Mutational analysis of a nanobody against a DUF1801 domain

The target was a DUF1801 domain-containing protein from Mucilaginibacter: MQELDLFYLQLEEPNKSSLSTLRQHILAFDSHVTEAWKFNMPFFFYKGNRFCYFKVGRKLGTPYLGFNDGKWIDHPELVFEERSRIKIFMVDPNRELPVETINSILKAAIAIYD

The starting nanobody, numbered sequentially like the target, was: EVQLVESGGGLVQAGGFLRLSCELRGSSSNLKIQAWFRQAPGKEREFVAGMHTVTYYAEFVKGRFTISRDNAKSTVYLQMSSLKPEDTAIYFCARASYLGDVDLPEEYDYWGRGTQVTVSS

Here is the predicted structure of the unmutated complex.
């Protein structure tokens, strides 16, 4: 998808490296994970369910991983920030990706669709 | 109980204009985020325009639509001009209490039933 790849190519560092790495981690997490460009954002799907996406927060300027059905995902690192359904995980692009935490979040997130 | 009621849809020729209205019925002063989405047959619901303290528009709008509100009537409007056949869809209004990712339907707590807009060539 040209728009999807363009999103990552147009990012400035350190967001570019951070989100490009996280993209590959999410895709590799499970063979049923796929990606598509939706709602002007890179979305990830698990068994056809649109379950998470990347966004760069306007106010904070940092990227986050949003979970569309976050309300039903019980994980201490996911927060609503006053939303009623979506939960987010803030990504610090200036630090190493917390792969163990991200994997535990992804495990909890995809479990609601099994 | 909160209810959103859309009106103003109909059949119009390409290049024409329509004004959609969405009245909030019921009591909720917390629902300050207001948006219009649309859904064409066989497609996912997509963002058109949104409003909180500033306005937001989908790229395809390109200045053709204007979102506005009348708080005394608890009503939000979508003024549509230069309509094209690809604007044909059911248009839904939606409201939320928190400004998250304005483009995402999952951010919105309440939805209307929609109003049909058909643009003929």
């Amino acid at each position: 998808m040209q728009e999807l790849d363009l999103f990552y190519l147009q990012l400035e560092e350190p967001n570019k490296s951070s989100l490009s790495t996280l993209r590959q981690h999410i895709l590799a997490f499970d063979s049923h994970v796929t990606e598509a460009w939706k709602f002007n954002m890179p979305f990830f799907f698990y068994k056809g369910n649109r379950f998470c996406y990347f966004k760069v927060g306007r106010k904070l300027g940092t990227p986050y991983l949003g979970f569309n059905d976050g309300k039903w995902i019980d994980h201490p690192e996911l927060v609503f920030e006053e939303r009623s359904r979506i939960k987010i995980f803030m990504v610090d692009p200036n630090r190493e990706l917390p792969v163990e935490t991200i994997n535990s979040i992804l495990k909890a997130a995809i479990a609601i669709y099994d | 109980e909160v209810q959103l009621v859309e009106s103003g849809g109909g059949l119009v020729q390409a290049g024409g204009f329509l004004r959609l209205s969405c009245e909030l019925r019921g009591s909720s002063s917390n629902l300050k985020i207001q948006a219009w989405f649309r859904q064409a047959p066989g497609k996912e619901r997509e963002f058109v325009a949104g409003m909180h303290t500033v306005t937001y528009y989908a790229e395809f709008v390109k200045g053709r639509f204007t979102i506005s509100r009348d708080n005394a009537k608890s009503t939000v409007y979508l003024q549509m001009s230069s309509l094209k056949p690809e604007d044909t869809a059911i248009y839904f209004c939606a409201r939320a209490s928190y400004l998250g990712d304005v483009d995402l339907p999952e951010e919105y707590d309440y939805w209307g039933r929609g109003t049909q807009v058909t643009v003929s060539s």

All structures and binding outcomes described here were predicted by computer, and none was measured.

Mutant 1. Changing glutamate 107 to tyrosine and aspartate 109 to glutamine, both in the nanobody's CDR3, gave a predicted loss. Glu107 had formed a salt bridge with the target's Arg83 and lain against Ile86, while Asp109 had hydrogen-bonded to its Ser84. The mutant could not be placed reliably. Losing the salt bridge may have mattered, but neither mutation was tested alone.

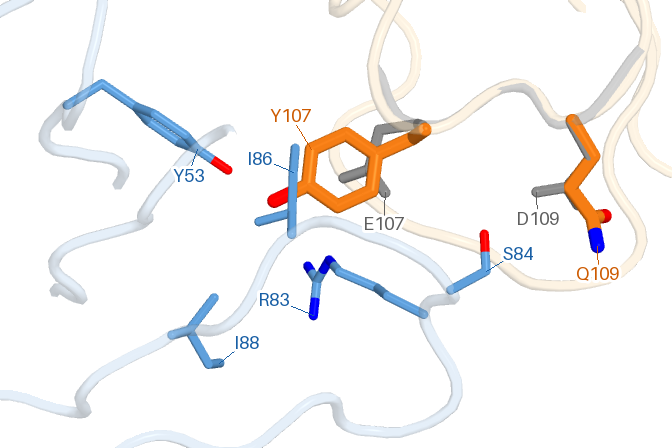
Tyr107 and Gln109 are overlaid on the earlier pose near target Arg83, Ser84 and Ile86, with old side chains gray, new ones orange and target residues blue. Only one of the repeated predictions is pictured each time, with dashes for its possible hydrogen bonds; the discussion ignores those that don't recur across predictions.

Mutant 2. Tyrosine 56 to leucine in CDR2, with glutamate 107 to aspartate and aspartate 109 to glutamate, was predicted to destabilize the complex. Tyr56 had only grazed the target's Arg58. Both acids kept their charge, so their reach toward the target's Arg83 and Ser84 may have mattered, though no dependable pose emerged to show it.

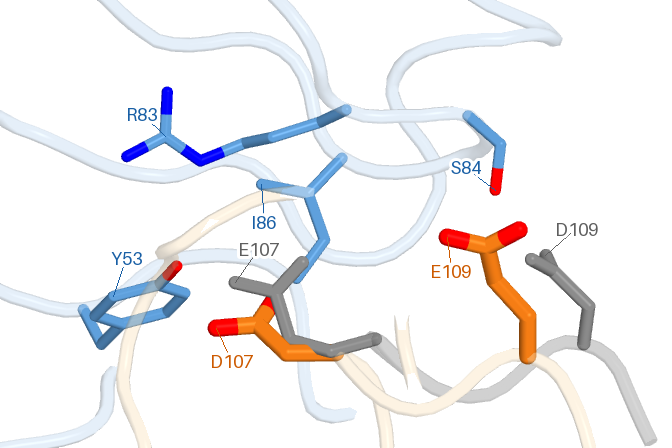
Asp107 and Glu109 are shown with target Arg83, Ser84 and Ile86.

Mutant 3. A predicted loss followed from aspartate 103 to serine and leucine 104 to threonine in CDR3. Asp103 had been peripheral, but Leu104 had nestled among the target's Phe39, Met41, Phe43, Tyr53 and Ile86. The new binding mode was uncertain. A shorter, polar threonine would plausibly fill this hydrophobic patch poorly, although the serine may also have contributed.

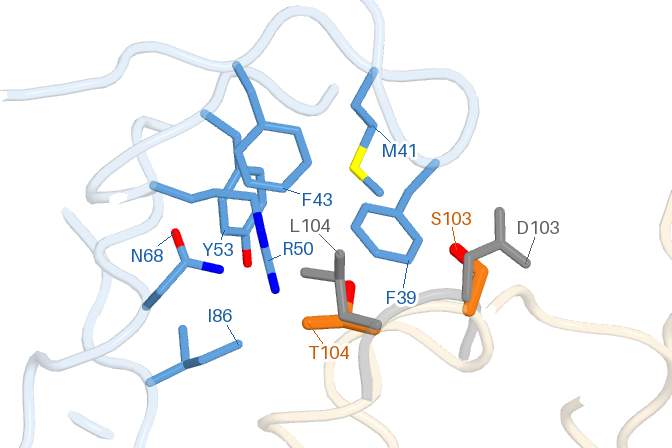
Ser103 and Thr104 are overlaid on the earlier pose near target Phe39, Met41, Phe43 and Tyr53.

Mutant 4. Leucine 104 to phenylalanine, alone, was predicted to destabilize the complex. The model found no convincing arrangement to replace leucine's fit in the target's hydrophobic patch. Since phenylalanine is also nonpolar, the site probably selected for shape too, with little room for a larger, rigid ring.

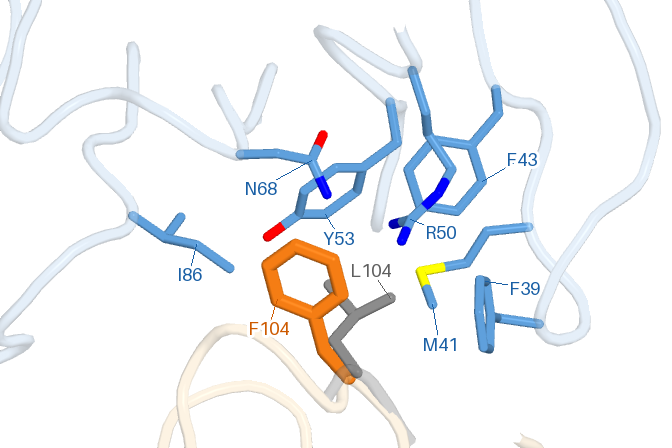
Phe104 is overlaid on the earlier pose among target Phe39, Met41, Phe43, Tyr53 and Ile86.

Mutant 5. Mutating aspartate 101 to phenylalanine in CDR3 produced a predicted loss. The aspartate had hydrogen-bonded to the target's Tyr53 and Tyr64 and rested against Lys55. The mutant's position was unresolved, but a phenyl ring can neither replace those bonds nor complement lysine's charge as an acid does.

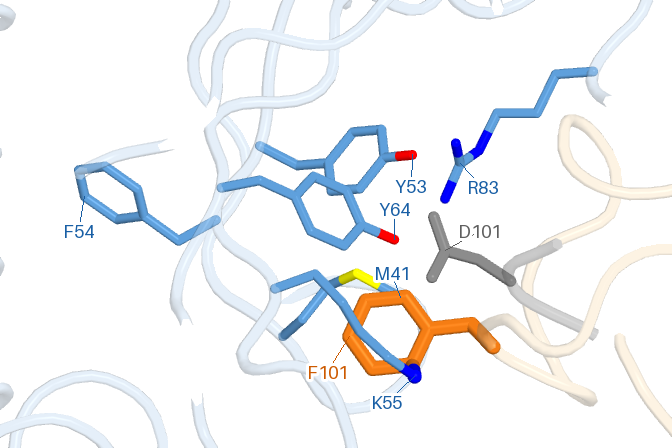
Phe101 is shown with target Tyr53, Lys55 and Tyr64.

Mutant 6. Leucine 104 to serine was a predicted loss, and no trustworthy pose was obtained. Small, polar serine would be expected to leave the target's hydrophobic patch largely uncovered. Together with the phenylalanine result, this suggested a need for a nonpolar side chain of intermediate size.

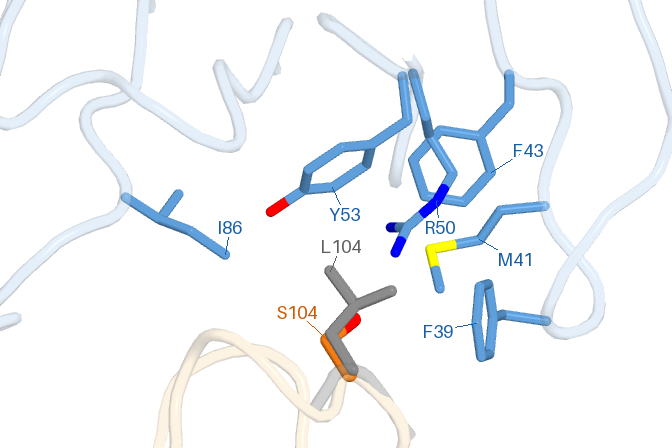
Ser104 is overlaid on the earlier pose near target Phe39, Met41, Phe43, Tyr53 and Ile86.

Mutant 7. Tyrosine 98 to glycine and leucine 99 to valine, in CDR3, were together predicted to stabilize the complex. Tyr98 had lain along the target's Glu81, Glu82 and Arg83, and Leu99 had merely brushed Arg58. Gly98 made little contact, but Val99 formed a main-chain hydrogen bond with the backbone of the target's Glu82. The nanobody's Asp101 gained a salt bridge to Arg83, and its Glu106 gained a hydrogen bond to Asn68 while losing packing against Arg85. Reduced bulk may have let the two backbones meet. Both mutations entered the working design.

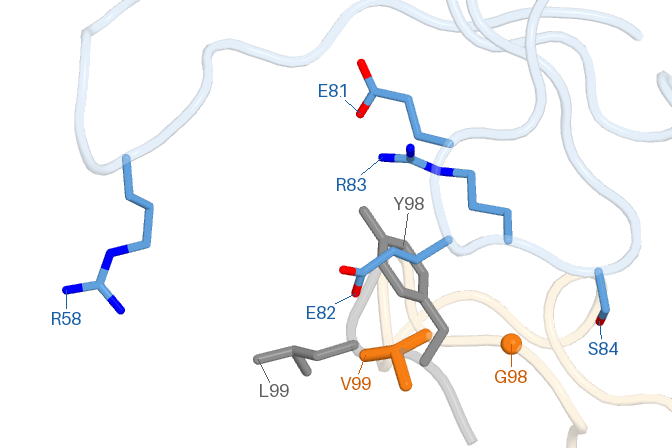
Gly98 and Val99 are shown with target Glu81, Glu82, Arg83 and Ser84.

Mutant 8. Valine 99 to leucine, proline 105 to alanine and aspartate 109 to glutamate caused a large predicted loss. Val99 had supplied the backbone bond to the target's Glu82, Pro105 had rested on Phe39, and Asp109 had bonded to Ser84. No reliable complex was modelled. Alanine may have loosened a loop that proline held in shape, but the mutations' effects could not be separated.

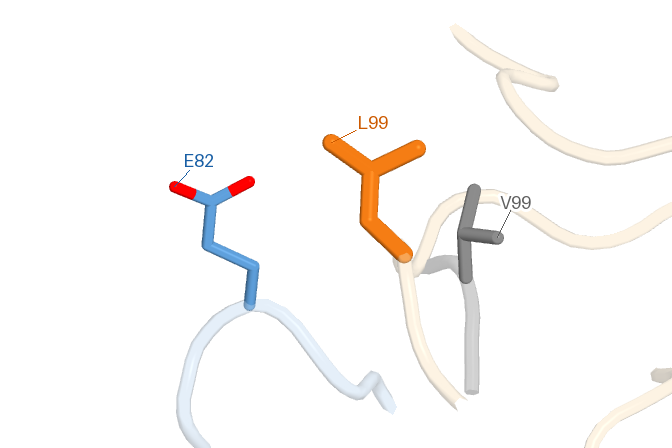
Leu99 is shown with target Glu82.

Mutant 9. Glycine 100 to lysine in CDR3 left predicted binding essentially unchanged. Where glycine had scarcely met the target's Arg83, lysine lay against it and formed a salt bridge with Glu81. The nanobody's Glu44 and Ser97 also gained contacts, but its Asp101 lost the bond to Tyr53, and its Leu104 and Glu106 lost packing on Phe43 and Ile86, respectively. These changes apparently cancelled, and the mutation was not retained.

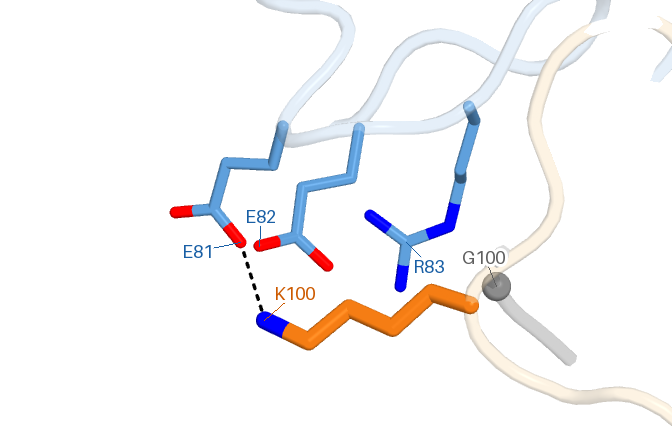
Lys100 is shown with target Glu81, Glu82 and Arg83.

Mutant 10. Leucine 104 to lysine with proline 105 to serine was predicted to destabilize the complex severely. Both original residues had contacted the target's Phe39, with leucine covering the wider hydrophobic patch. The pose was indeterminate, but burying a charge there while removing proline's rigidity would probably be costly.

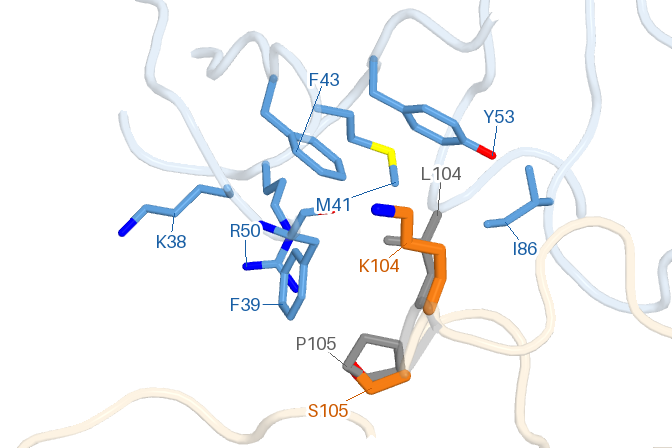
Lys104 and Ser105 are overlaid on the earlier pose near target Phe39, Met41 and Phe43.

Mutant 11. Aspartate 109 to glycine brought no clear predicted gain or loss. Position 109 gave up its hydrogen bond to the target's Ser84, but the backbone of the nanobody's Gly98 bonded to that serine instead, and its Asp103 formed a salt bridge with Lys55. The aspartate thus seemed dispensable, although the working design kept it.

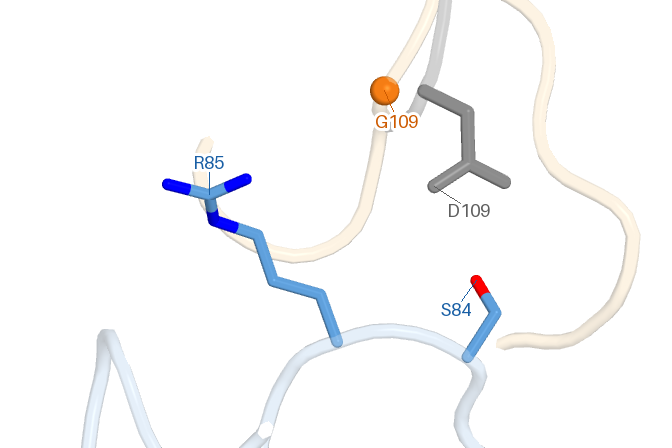
Gly109 is shown with target Ser84 and Arg85.

Mutant 12. A large predicted loss accompanied proline 105 to arginine and glutamate 107 to asparagine. Pro105 had sat against the target's Phe39, and Glu107 had paired with Arg83 and touched Ile86. The model could not settle on a pose. Removing an acid and adding a base beside the target's arginines was a plausible cause, as was losing the proline.

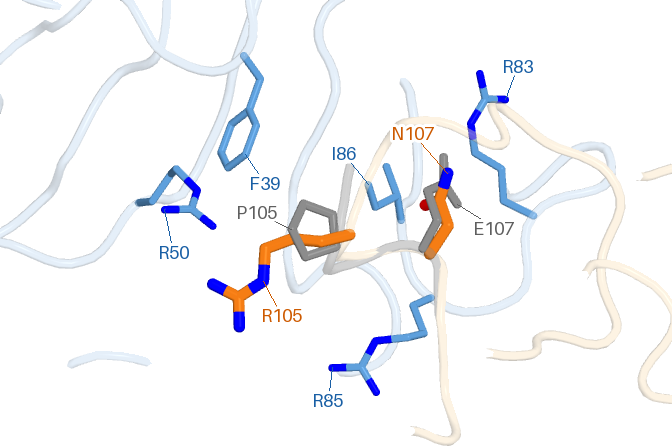
Arg105 and Asn107 are overlaid on the earlier pose near target Phe39, Arg83, Arg85 and Ile86.

Mutant 13. Valine 102 to isoleucine, aspartate 103 to glutamate and leucine 104 to lysine gave a predicted loss, with no credible pose. Val102 had made no lasting contact with the target, and Asp103 only marginal ones. These conservative mutations seemed less likely causes than a charged lysine in the hydrophobic patch, though it was not tested alone.

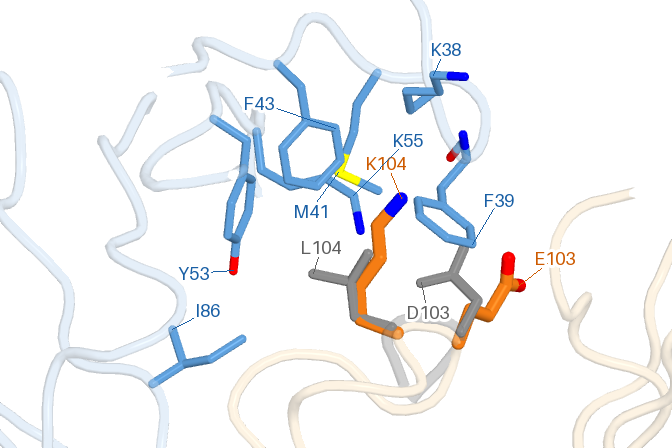
Glu103 and Lys104 are overlaid on the earlier pose near target Phe39, Met41, Tyr53 and Lys55.

Mutant 14. Glycine 100 to aspartate with glutamate 106 to tryptophan was predicted to destabilize the complex. Asp100 came to lie against the target's Arg83. Glu106 had formed a salt bridge with the target's Arg50 and hydrogen bonds with Asn68 and Arg85, whereas Trp106 occupied the hydrophobic patch. The nanobody's Leu104 lost contact with Phe39 and Phe43, and its Asp101 lost the bond to Tyr53. Despite a new salt bridge from its Asp103 to Lys55, the mutant seemed to have traded polar anchors for packing that leucine already supplied.

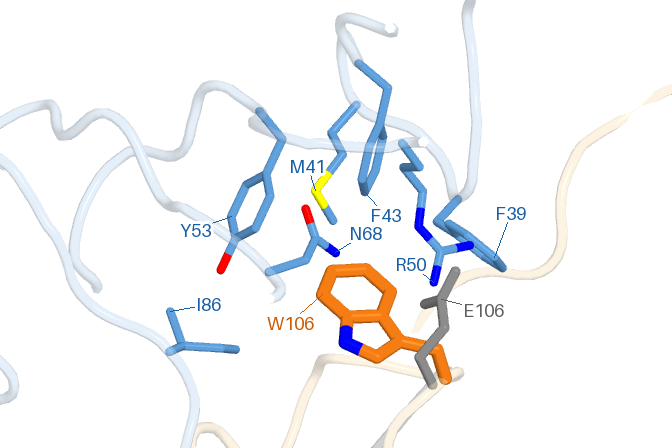
Trp106 is shown with target Phe39, Phe43, Arg50 and Asn68, with the old binder overlaid on the new pose.

Mutant 15. Aspartate 101 to isoleucine resulted in a large predicted loss. In the working design, Asp101 had hydrogen-bonded to the target's Tyr53 and Tyr64 and formed salt bridges with Lys55 and Arg83. The mutant had no well-defined pose. Like phenylalanine, isoleucine lacks a carboxylate, which this polar, positively charged site appeared to need.

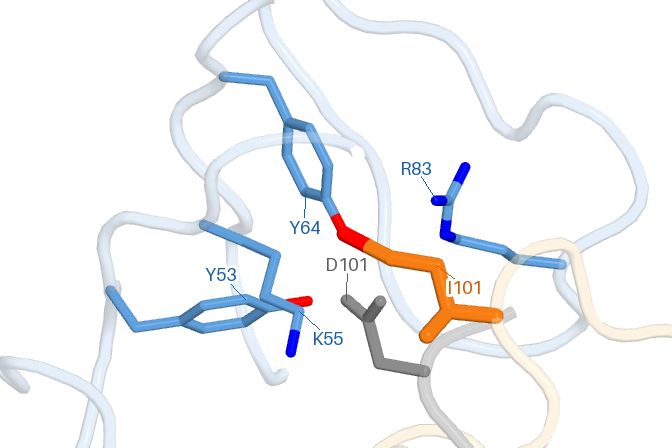
Ile101 is shown with target Tyr53, Lys55, Tyr64 and Arg83.

Mutant 16. Histidine 52 to lysine in CDR2, glycine 100 to lysine and aspartate 109 to glutamate produced a predicted gain. His52 had made no stable contact, but Lys52 paired with the target's Glu82, while Lys100 paired with Glu81. The longer Glu109 kept the bond to the target's Ser84 and also reached Lys71. The nanobody's Gly98 gained a backbone bond to Ser84, while its Asp101, Leu104 and Glu106 lost the same contacts as in mutant 9. Because Lys100 alone had been neutral, the benefit probably required one or both of the other mutations. All three were carried forward.

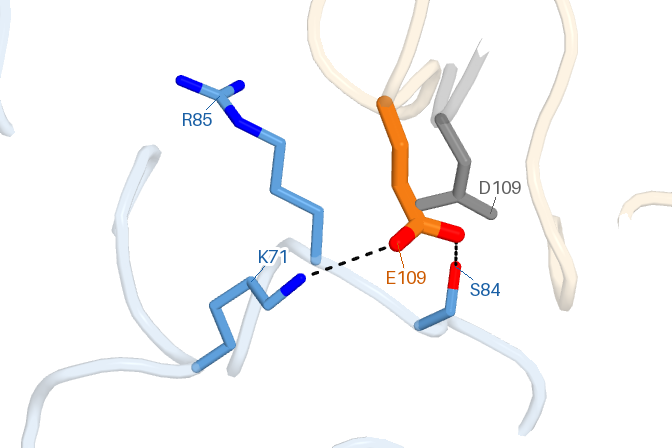
Glu109 is shown with target Lys71, Ser84 and Arg85.

Mutant 17. Glutamate 106 to aspartate was predicted to stabilize the complex. The shorter acid kept the salt bridge to the target's Arg50 and the hydrogen bond to Asn68. It gave up contacts with Phe39, Phe43 and Arg85 and settled against Asn68 and Ile86. The backbone of the nanobody's Tyr108 now bonded to Arg85, and its Lys100 switched from Glu81 to Glu82. Aspartate may have preserved the polar anchor while keeping its charge clear of the aromatic rings. The mutation was retained.

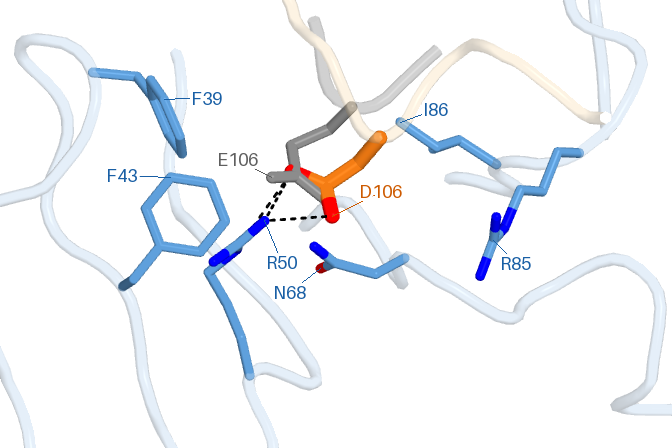
Asp106 is shown with target Phe39, Phe43, Arg50, Asn68, Arg85 and Ile86.

Mutant 17 was the best design overall, with a confidently modelled interface and a large predicted gain over the start. It carried Lys52, Gly98, Val99, Lys100, Asp106 and Glu109, and its sequence was: EVQLVESGGGLVQAGGFLRLSCELRGSSSNLKIQAWFRQAPGKEREFVAGMKTVTYYAEFVKGRFTISRDNAKSTVYLQMSSLKPEDTAIYFCARASGVKDVDLPDEYEYWGRGTQVTVSS

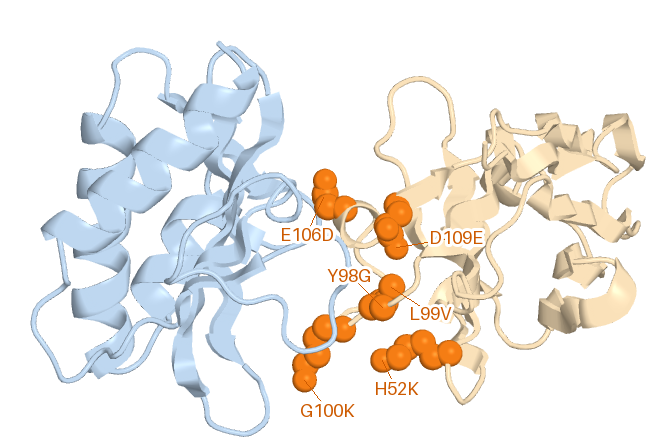
The final complex is shown with the target pale blue, the nanobody pale orange and the mutated side chains as orange spheres.

The predictions favored a CDR3 that set a hydrophobic core among well-placed charges. At the core, the nanobody's Leu104 covered the target's Phe39, Met41 and Tyr53, with Pro105 also against Phe39. Around it, acids were favored at nanobody position 101, facing Lys55, and at 106, where aspartate outperformed glutamate against Arg50 and Asn68. Glu107 was best kept beside the target's Arg83 and Ile86, although it and Pro105 were only ever mutated alongside other residues.

The target's loop from Glu82 to Arg85 offered hydrogen bonds to the nanobody's backbone at Ser97, Gly98, Val99 and Tyr108, and the compact Gly98–Val99 pair was favored over tyrosine and leucine. The nanobody's Lys100, Glu109 and framework Glu44 added salt bridges to the target's Glu82, Lys71 and Lys38, respectively, though positions 100 and 109 also tolerated glycine. Its Lys52 kept no steady contact in the final model. The predictions disfavored aromatic, small polar or charged replacements for Leu104 and nonpolar residues at 101, and, less certainly, removal of Pro105, replacement of Glu107 and a bulky ring at 106.